# A helical minibinder against a WXG100 protein

The binder covers a largely nonpolar surface formed by several target helices, lined with leucine, valine and alanine and bordered by charged side chains. This surface belongs to a WXG100 family type VII secretion target.

Target sequence: MSDHGMSHVSGIQAGRDVRIEQSTVTVGHSTATGAPVSTEYATAVAELRRAVSLLVGELRKNEEQYEDGAELVEAGERIEAELDRDEPRWSSIQRWLGFIAPGVHATAAVAADVEAIQGGVTTLLTALI

Starting binder, with two helices: KEIIYALISILFILGLIRQSKIEKLKKKAGGGDEKKVEEEIKKINEKFSSPFSSILSIIKKLS

All structures and effects on binding here are a prediction model's presumably reasonable guesses, not measurements. Each mutant is built on and compared with the template, the best design so far. Mutations always refer to the binder, and target residues are labelled as such.

## The rim and flanks of the interface

Mutant 1 carries p.Lys24Arg, where lysine hydrogen-bonds to target Gln65. Which direction does binding move?

Prediction: Nowhere; it stays about flat, and the template is kept. Arginine preserves the hydrogen bond and also reaches target Ala111, so either long, basic side chain seems adequate.

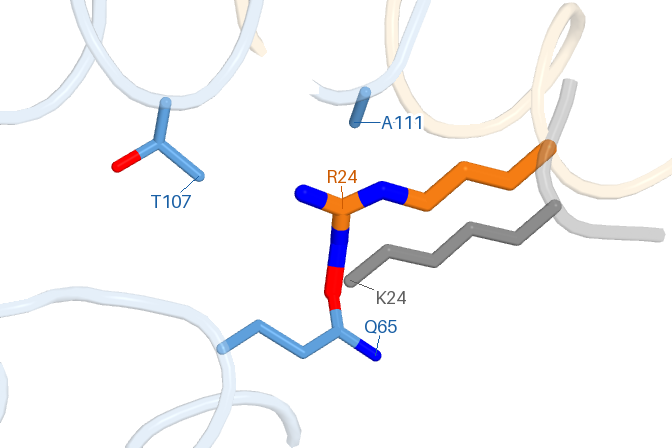
The p.Lys24Arg site near target Gln65 and Ala111, with the old side chain gray, the new one orange and target residues blue. In every panel, a dashed line is a polar contact in that particular model; the text counts only contacts that most of the models share.

Mutant 2 carries p.Ile55Glu, where isoleucine in helix 2 grazes target Glu47 and Ala51. Which tag fits: better, worse or tie?

Prediction: Worse, by far. The binder can no longer be placed reliably. A carboxylate here probably repels target Glu47 and suits the nonpolar surface beside it poorly.

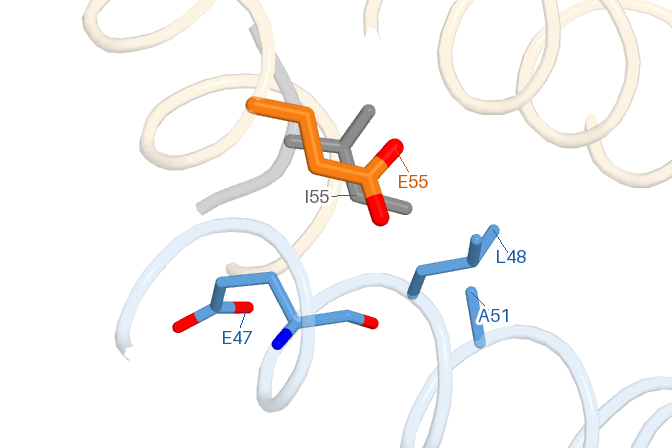
The p.Ile55Glu site with target Glu47, Leu48 and Ala51.

Mutant 3 combines p.Ser9Glu, p.Gly15Phe and p.Leu16Tyr in helix 1. Serine meets target Leu97, glycine skims target Ile117, and leucine contacts target Val104, His105 and Ile117. Do these mutations disrupt association?

Prediction: No, association is promoted, and this becomes the template. Glu9 retains target Leu97, Phe15 covers target Gly120 and Leu124, and Tyr16 spans target His105, Ala108, Ile117 and Val121. The rings plausibly bury more surface, though no single mutation can take the credit.

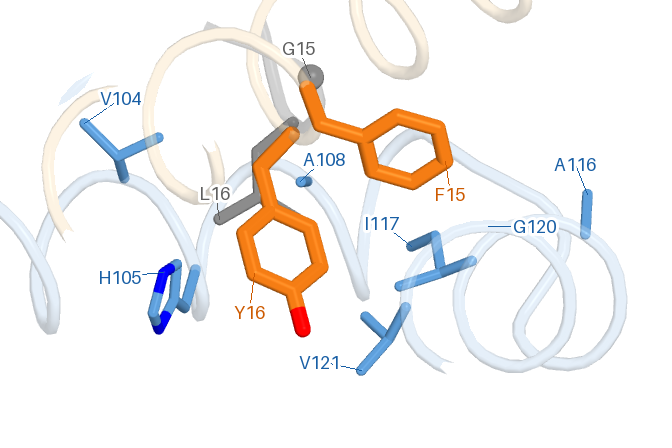
The p.Leu16Tyr and p.Gly15Phe sites with target His105, Ile117, Gly120 and Val121.

Mutant 4 carries p.Lys1Glu, at a terminus with no lasting target contact. True or false: this would boost affinity.

Prediction: True, affinity goes up, and the template takes Glu1. It has no steady partner either, although binder Pro51 now meets target Leu54. The contacts offer no clear explanation; an acid may favor the start of the helix.

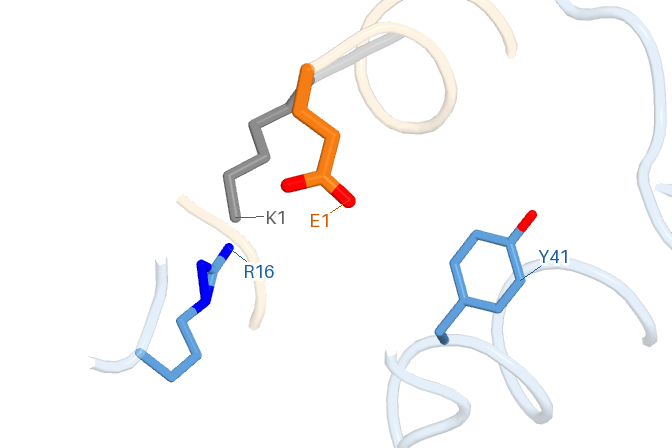
The p.Lys1Glu site with target Arg16 and Tyr41.

Mutant 5 combines p.Leu14Ala, p.Phe48His and p.Leu62Val. Leu14 rests against target Ala51, Leu54 and Leu55, Phe48 covers target Leu54 and Glu58, and Leu62 brushes target Glu40 and Ala44. Which binds more strongly, mutant or template?

Prediction: The template, by a wide margin. The mutant finds no dependable docking position. Stripping nonpolar cover from around target Leu54 is a likely cause, but the mutations' effects cannot be separated.

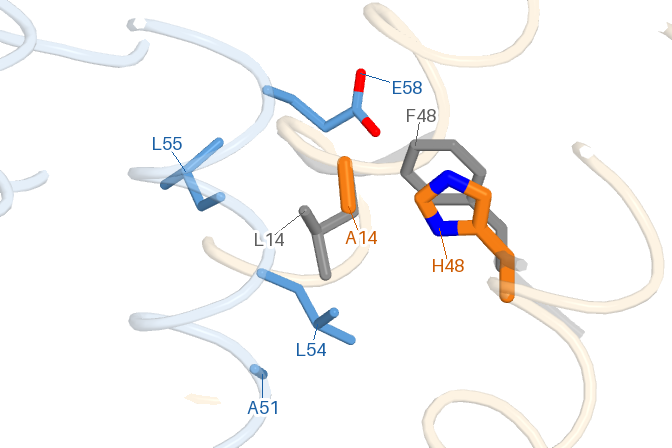
The p.Leu14Ala and p.Phe48His sites with target Ala51, Leu54, Leu55 and Glu58.

Mutant 6 pairs p.Ile55Leu with p.Ser63Gln. Isoleucine only grazes target Glu47 and Ala51, and the terminal serine has no steady partner. Can I order it without worrying about losing binding?

Prediction: Yes, modelled binding improves, and both mutations join the template. Binder Leu55 settles against those same two residues, while Gln63 brushes target Leu128. Leucine's shape may fit better, though glutamine could also contribute.

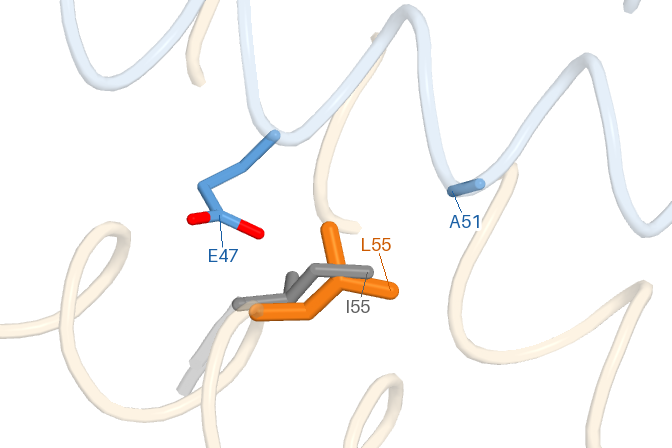
The p.Ile55Leu site with target Glu47 and Ala51.

## The surface around target Leu97

Mutant 7 carries p.Glu9Ala, where glutamate lies against target Leu97. Which direction does binding move?

Prediction: Downward, so Glu9 stays. Alanine still touches target Leu97, while binder Lys47 loses target Leu54. The longer side chain may cover the leucine more fully, but the contacts leave the cause uncertain.

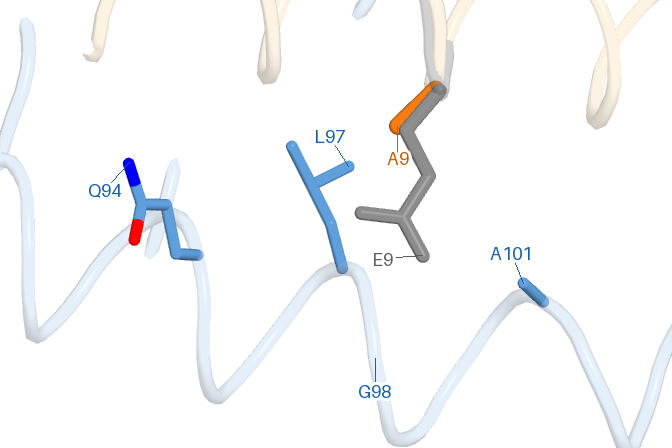
The p.Glu9Ala site with target Gln94, Leu97 and Ala101.

Mutant 8 carries p.Ile10Val, where isoleucine sits among target Leu48, Ala51 and Leu55. Is it better, worse or a tie?

Prediction: A tie, leaving the template unchanged. Valine trades target Leu55 for target Leu97, which suggests the pocket tolerates a slightly smaller branched residue.

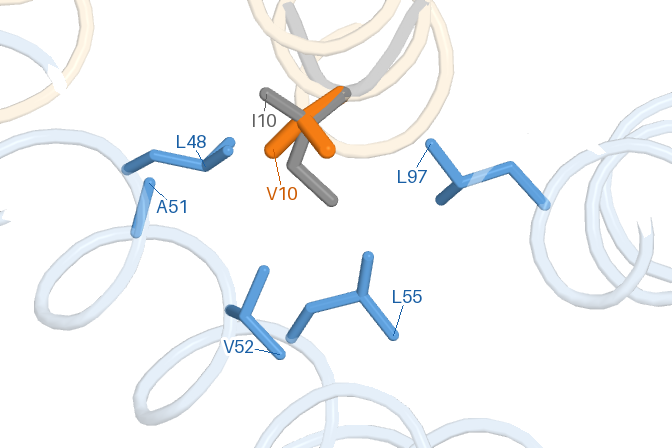
The p.Ile10Val site with target Leu48, Ala51, Leu55 and Leu97.

## The patch around target Gly120 and Leu124

Mutant 9 pairs p.Phe15Asp with p.Ser20Asp. Phenylalanine covers target Gly120 and Leu124, and serine touches target Ala108. Does the pair disrupt association?

Prediction: Yes, association is weakened. Asp15 scarcely reaches target Gly120, Asp20 has no steady partner, and binder Ile13 loses target Val104. Short, charged side chains are probably poor cover for these nonpolar spots.

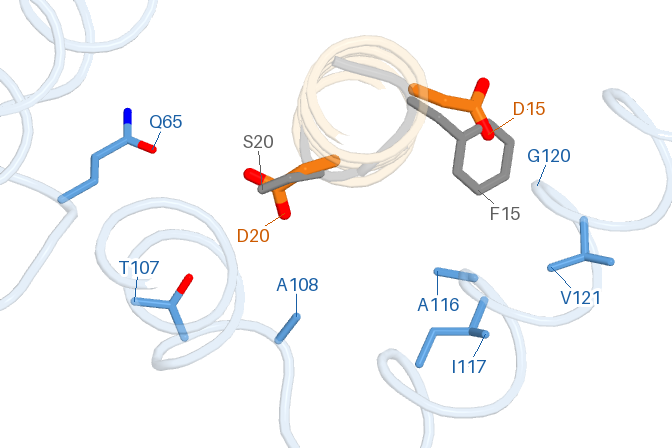
The p.Phe15Asp and p.Ser20Asp sites with target Ala108, Ile117 and Gly120.

Mutant 10 carries p.Phe15Tyr, adding a hydroxyl to the ring over target Gly120 and Leu124. True or false: this would boost affinity.

Prediction: False; affinity stays about level, and Phe15 remains. Tyrosine keeps both partners, so the ring seems to be what counts. A new hydrogen bond from binder Ser50 to target Arg50 brings no evident gain.

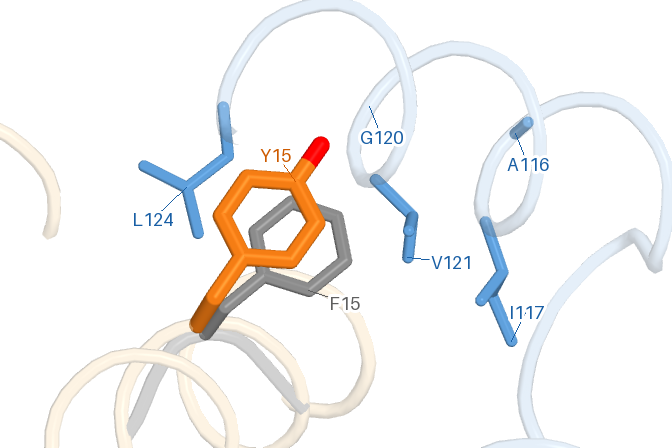
The p.Phe15Tyr site with target Gly120 and Leu124.

Mutant 11 combines p.Phe15Asn, p.Lys47Asn and p.Phe48Tyr. Phe15 covers the same patch, Lys47 touches target Leu54 and forms a salt bridge with target Glu58, and Phe48 lies against those two residues. Which ranks higher, mutant or template?

Prediction: The template binds more strongly. Asn15 only skims target Leu124 and Asn47 loses its partners, while Tyr48 keeps the old contacts. Reduced nonpolar cover and the missing salt bridge may both matter.

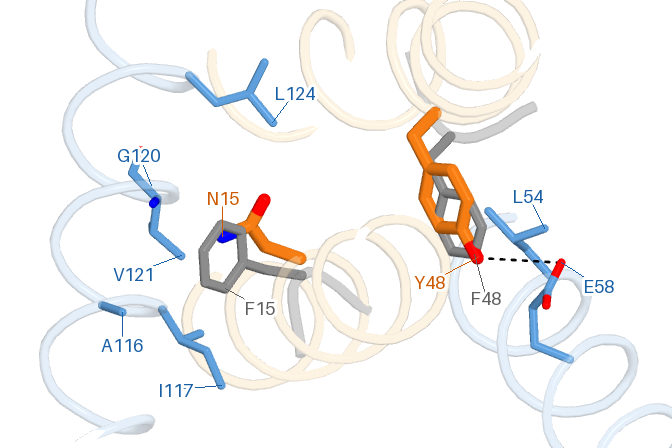
The p.Phe15Asn and p.Phe48Tyr sites with target Leu54, Glu58, Gly120 and Leu124.

## The target helix from Glu40 to Asn62

Mutant 12 combines p.Leu7Arg, p.Lys47Tyr and p.Lys60Arg. Leu7 contacts target Leu48, Lys47 pairs with target Glu58, and Lys60 hydrogen-bonds to the backbone of target Ala127. Can I order it without risking binding?

Prediction: No, binding likely drops sharply. Arg7 forms a salt bridge with target Glu47 and a hydrogen bond to the backbone of target Ala44, and Tyr47 hydrogen-bonds to target Glu58. However, Arg60 disengages, and binder Ile10 loses target Ala51 and Leu55. The new polar bonds apparently cannot repay disturbed packing.

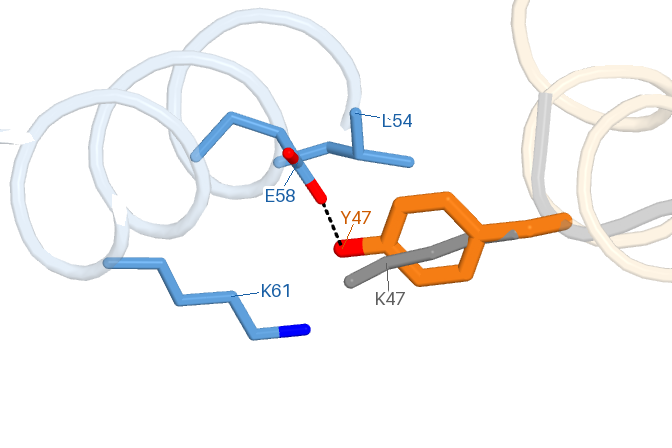
The p.Lys47Tyr site with target Leu54, Glu58 and Lys61.

Mutant 13 combines p.Ile17Leu, p.Ile58Phe and p.Lys61Arg. Ile17 meets target Glu58 and Val104, Ile58 meets target Thr43 and Ala44, and binder Lys61 has no steady partner. Which way does binding move?

Prediction: Steeply downward. Leu17 exchanges target Glu58 for target Leu55, Phe58 keeps the old partners, and Arg61 grazes target Glu40. Binder Ile3 loses target Val45, and Leu62 loses target Glu40. Crowding by the ring is conceivable, but these modest shifts do not explain so large a loss.

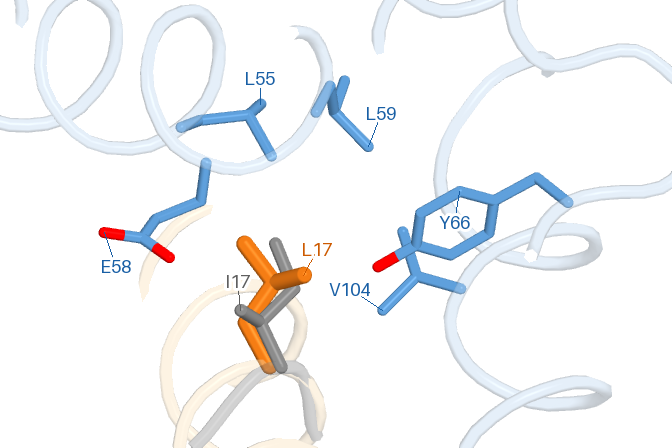
The p.Ile17Leu site with target Leu55, Glu58 and Val104.

Mutant 14 combines p.Ile10Val, p.Lys21Leu and p.Leu25Ala. Ile10 contacts target Leu48, Ala51 and Leu55, Lys21 forms a salt bridge with target Glu58, and Leu25 makes no lasting contact. Better, worse or tie?

Prediction: Better, and all three enter the template. Val10 again shifts toward target Leu97, and Leu21 brushes target Glu58 and Asn62. Binder Ile17 gains target Leu55, Lys47 leans against target Glu58, and Lys24 hydrogen-bonds to target Asn62. Since p.Ile10Val alone ties, the other mutations are probably involved, perhaps by letting their neighbors settle.

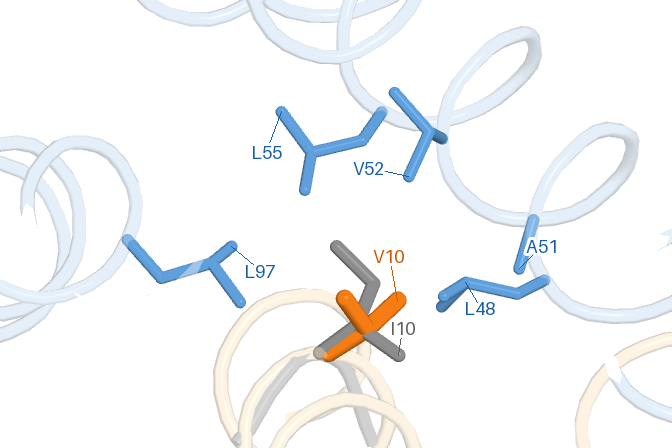
The p.Ile10Val site among target Leu48, Ala51, Val52 and Leu97.

## The nonpolar face of helix 1 and its surroundings

Mutant 15 carries p.Phe15Met, where the ring now covers target Ile117, Gly120 and Leu124. Does this disrupt association?

Prediction: No, association is essentially unaffected, and the template stands. Methionine lies across target Gly120, Val121 and Leu124, suggesting that nonpolar bulk suffices without a ring.

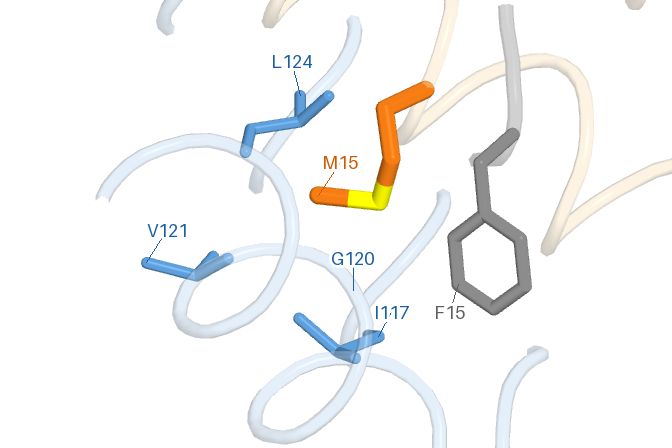
The p.Phe15Met site with target Ile117, Gly120, Val121 and Leu124.

Mutant 16 combines p.Ala6Arg, p.Val10Ala and p.Ile13Leu. Ala6 faces target Trp90, Val10 contacts target Leu48, Ala51 and Leu97, and Ile13 nestles among target Leu55, Ile100, Ala101 and Val104. True or false: affinity would rise.

Prediction: False; affinity falls heavily, and no convincing bound arrangement emerges. A bulky charge, an underfilled pocket or altered branching could each be responsible.

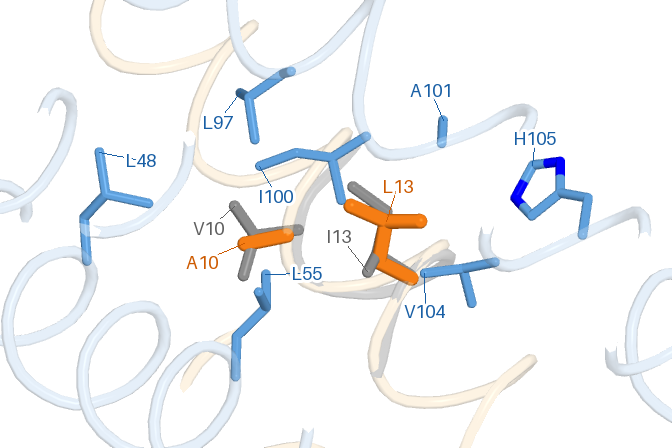
The p.Ile13Leu and p.Val10Ala sites, overlaid on the template's pose, with target Leu48, Leu55, Leu97 and Val104.

Mutant 17 pairs p.Ile3Phe with p.Tyr16Ser. Isoleucine contacts target Tyr41, Ala44, Val45 and Trp90, while tyrosine spans target His105, Ala108, Ile117 and Val121. Does the mutant or the template bind more strongly?

Prediction: The template. Phe3 keeps the same partners. Ser16 touches target Val104 and hydrogen-bonds to target His105 but gives up tyrosine's other contacts. That lost reach is a plausible cause, though Phe3 may share the blame.

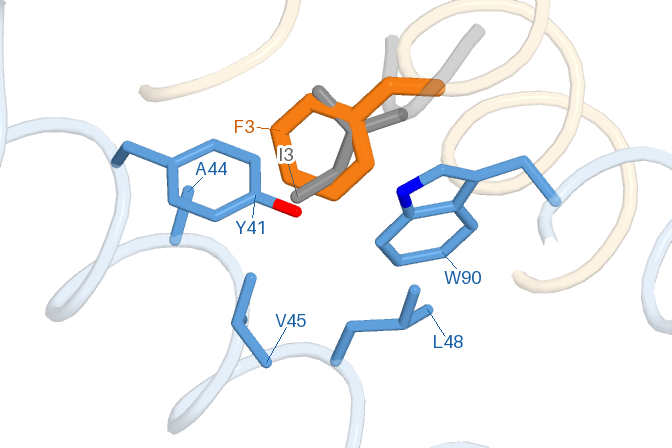
The p.Ile3Phe site with target Tyr41, Ala44, Val45 and Trp90.

Mutant 18 combines p.Ile17Phe, p.Leu56Asn and p.Lys60Phe. Isoleucine contacts target Leu55, Glu58, Leu59 and Val104, leucine rests on target Ala127 and Leu128, and lysine hydrogen-bonds to the backbone of target Ala127. Can I order it and expect to keep binding?

Prediction: No, a large loss is likely. Phe17 adds target Asn62 and Tyr66, but Asn56 hardly reaches the old partners, and Phe60 swaps the hydrogen bond for contact with target Leu128. Binder Val10 and Leu14 both lose target Ala51, hinting that the mutations together unseat helix 1.

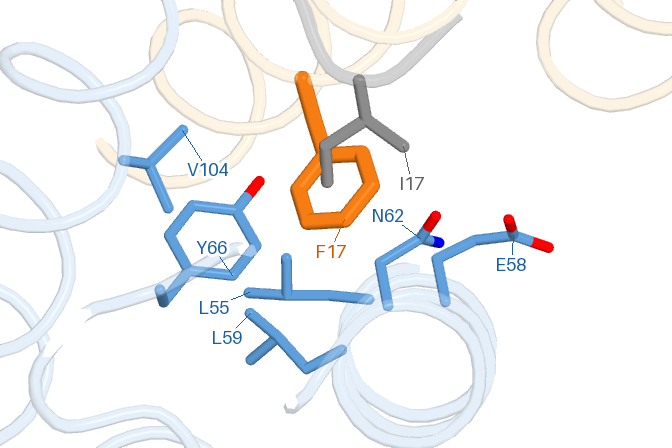
The p.Ile17Phe site with target Leu55, Leu59, Asn62 and Tyr66.

Mutant 19 carries p.Val10Tyr, where valine sits between target Leu48, Ala51 and Leu97. Which direction does binding move?

Prediction: Far downward, with no trustworthy placement of the binder. A pocket that accepts isoleucine or valine probably lacks room for tyrosine's ring and hydroxyl.

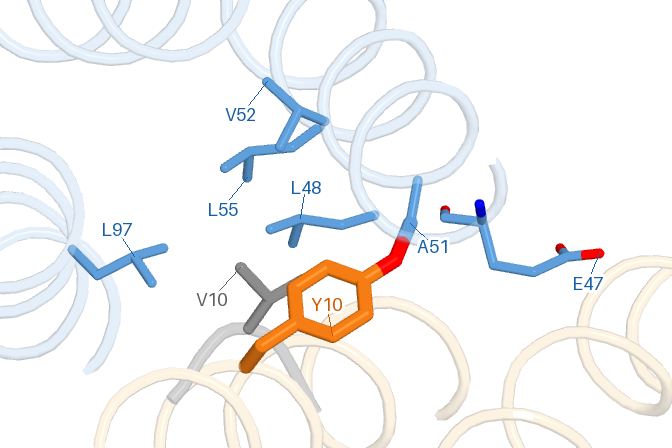
The p.Val10Tyr site with target Leu48, Ala51, Leu55 and Leu97.

## The whole interface

The best design is mutant 14, predicted to bind far better than the start, with a confidently modelled interface. It carries p.Lys1Glu, p.Ser9Glu, p.Ile10Val, p.Gly15Phe, p.Leu16Tyr, p.Lys21Leu, p.Leu25Ala, p.Ile55Leu and p.Ser63Gln.

Final sequence: EEIIYALIEVLFILFYIRQSLIEKAKKKAGGGDEKKVEEEIKKINEKFSSPFSSLLSIIKKLQ

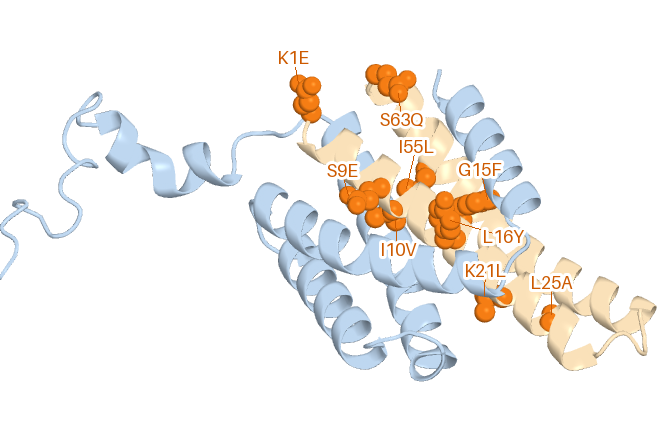
The final complex, with the target pale blue, the binder pale orange and side chains that differ from the start as orange spheres.

The predictions favor a closely fitted nonpolar face on binder helix 1, carried by Ile3, Ala6, Leu7, Val10, Phe12, Ile13, Leu14 and Ile17. Position 10 suits valine or isoleucine, while position 15 takes a large, mostly nonpolar residue: phenylalanine, tyrosine or methionine. Tyr16 appears useful, though it is never tested alone. Glutamate is preferred over lysine at position 1 and over alanine at position 9.

On helix 2, the favored design places nonpolar Phe48, Leu55, Leu56 and Ile58 against the target, with Lys47 pairing with target Glu58 and Lys60 reaching the backbone of target Ala127.

The predictions argue most directly against tyrosine at binder position 10 and glutamate at 55. Combined mutations also caution against short polar residues at 15, 16 and 56, arginine at 6 and 7, alanine at 10 and 14, and phenylalanine at 17 and 58. Added polar bonds are not expected to make up for a poorer nonpolar fit.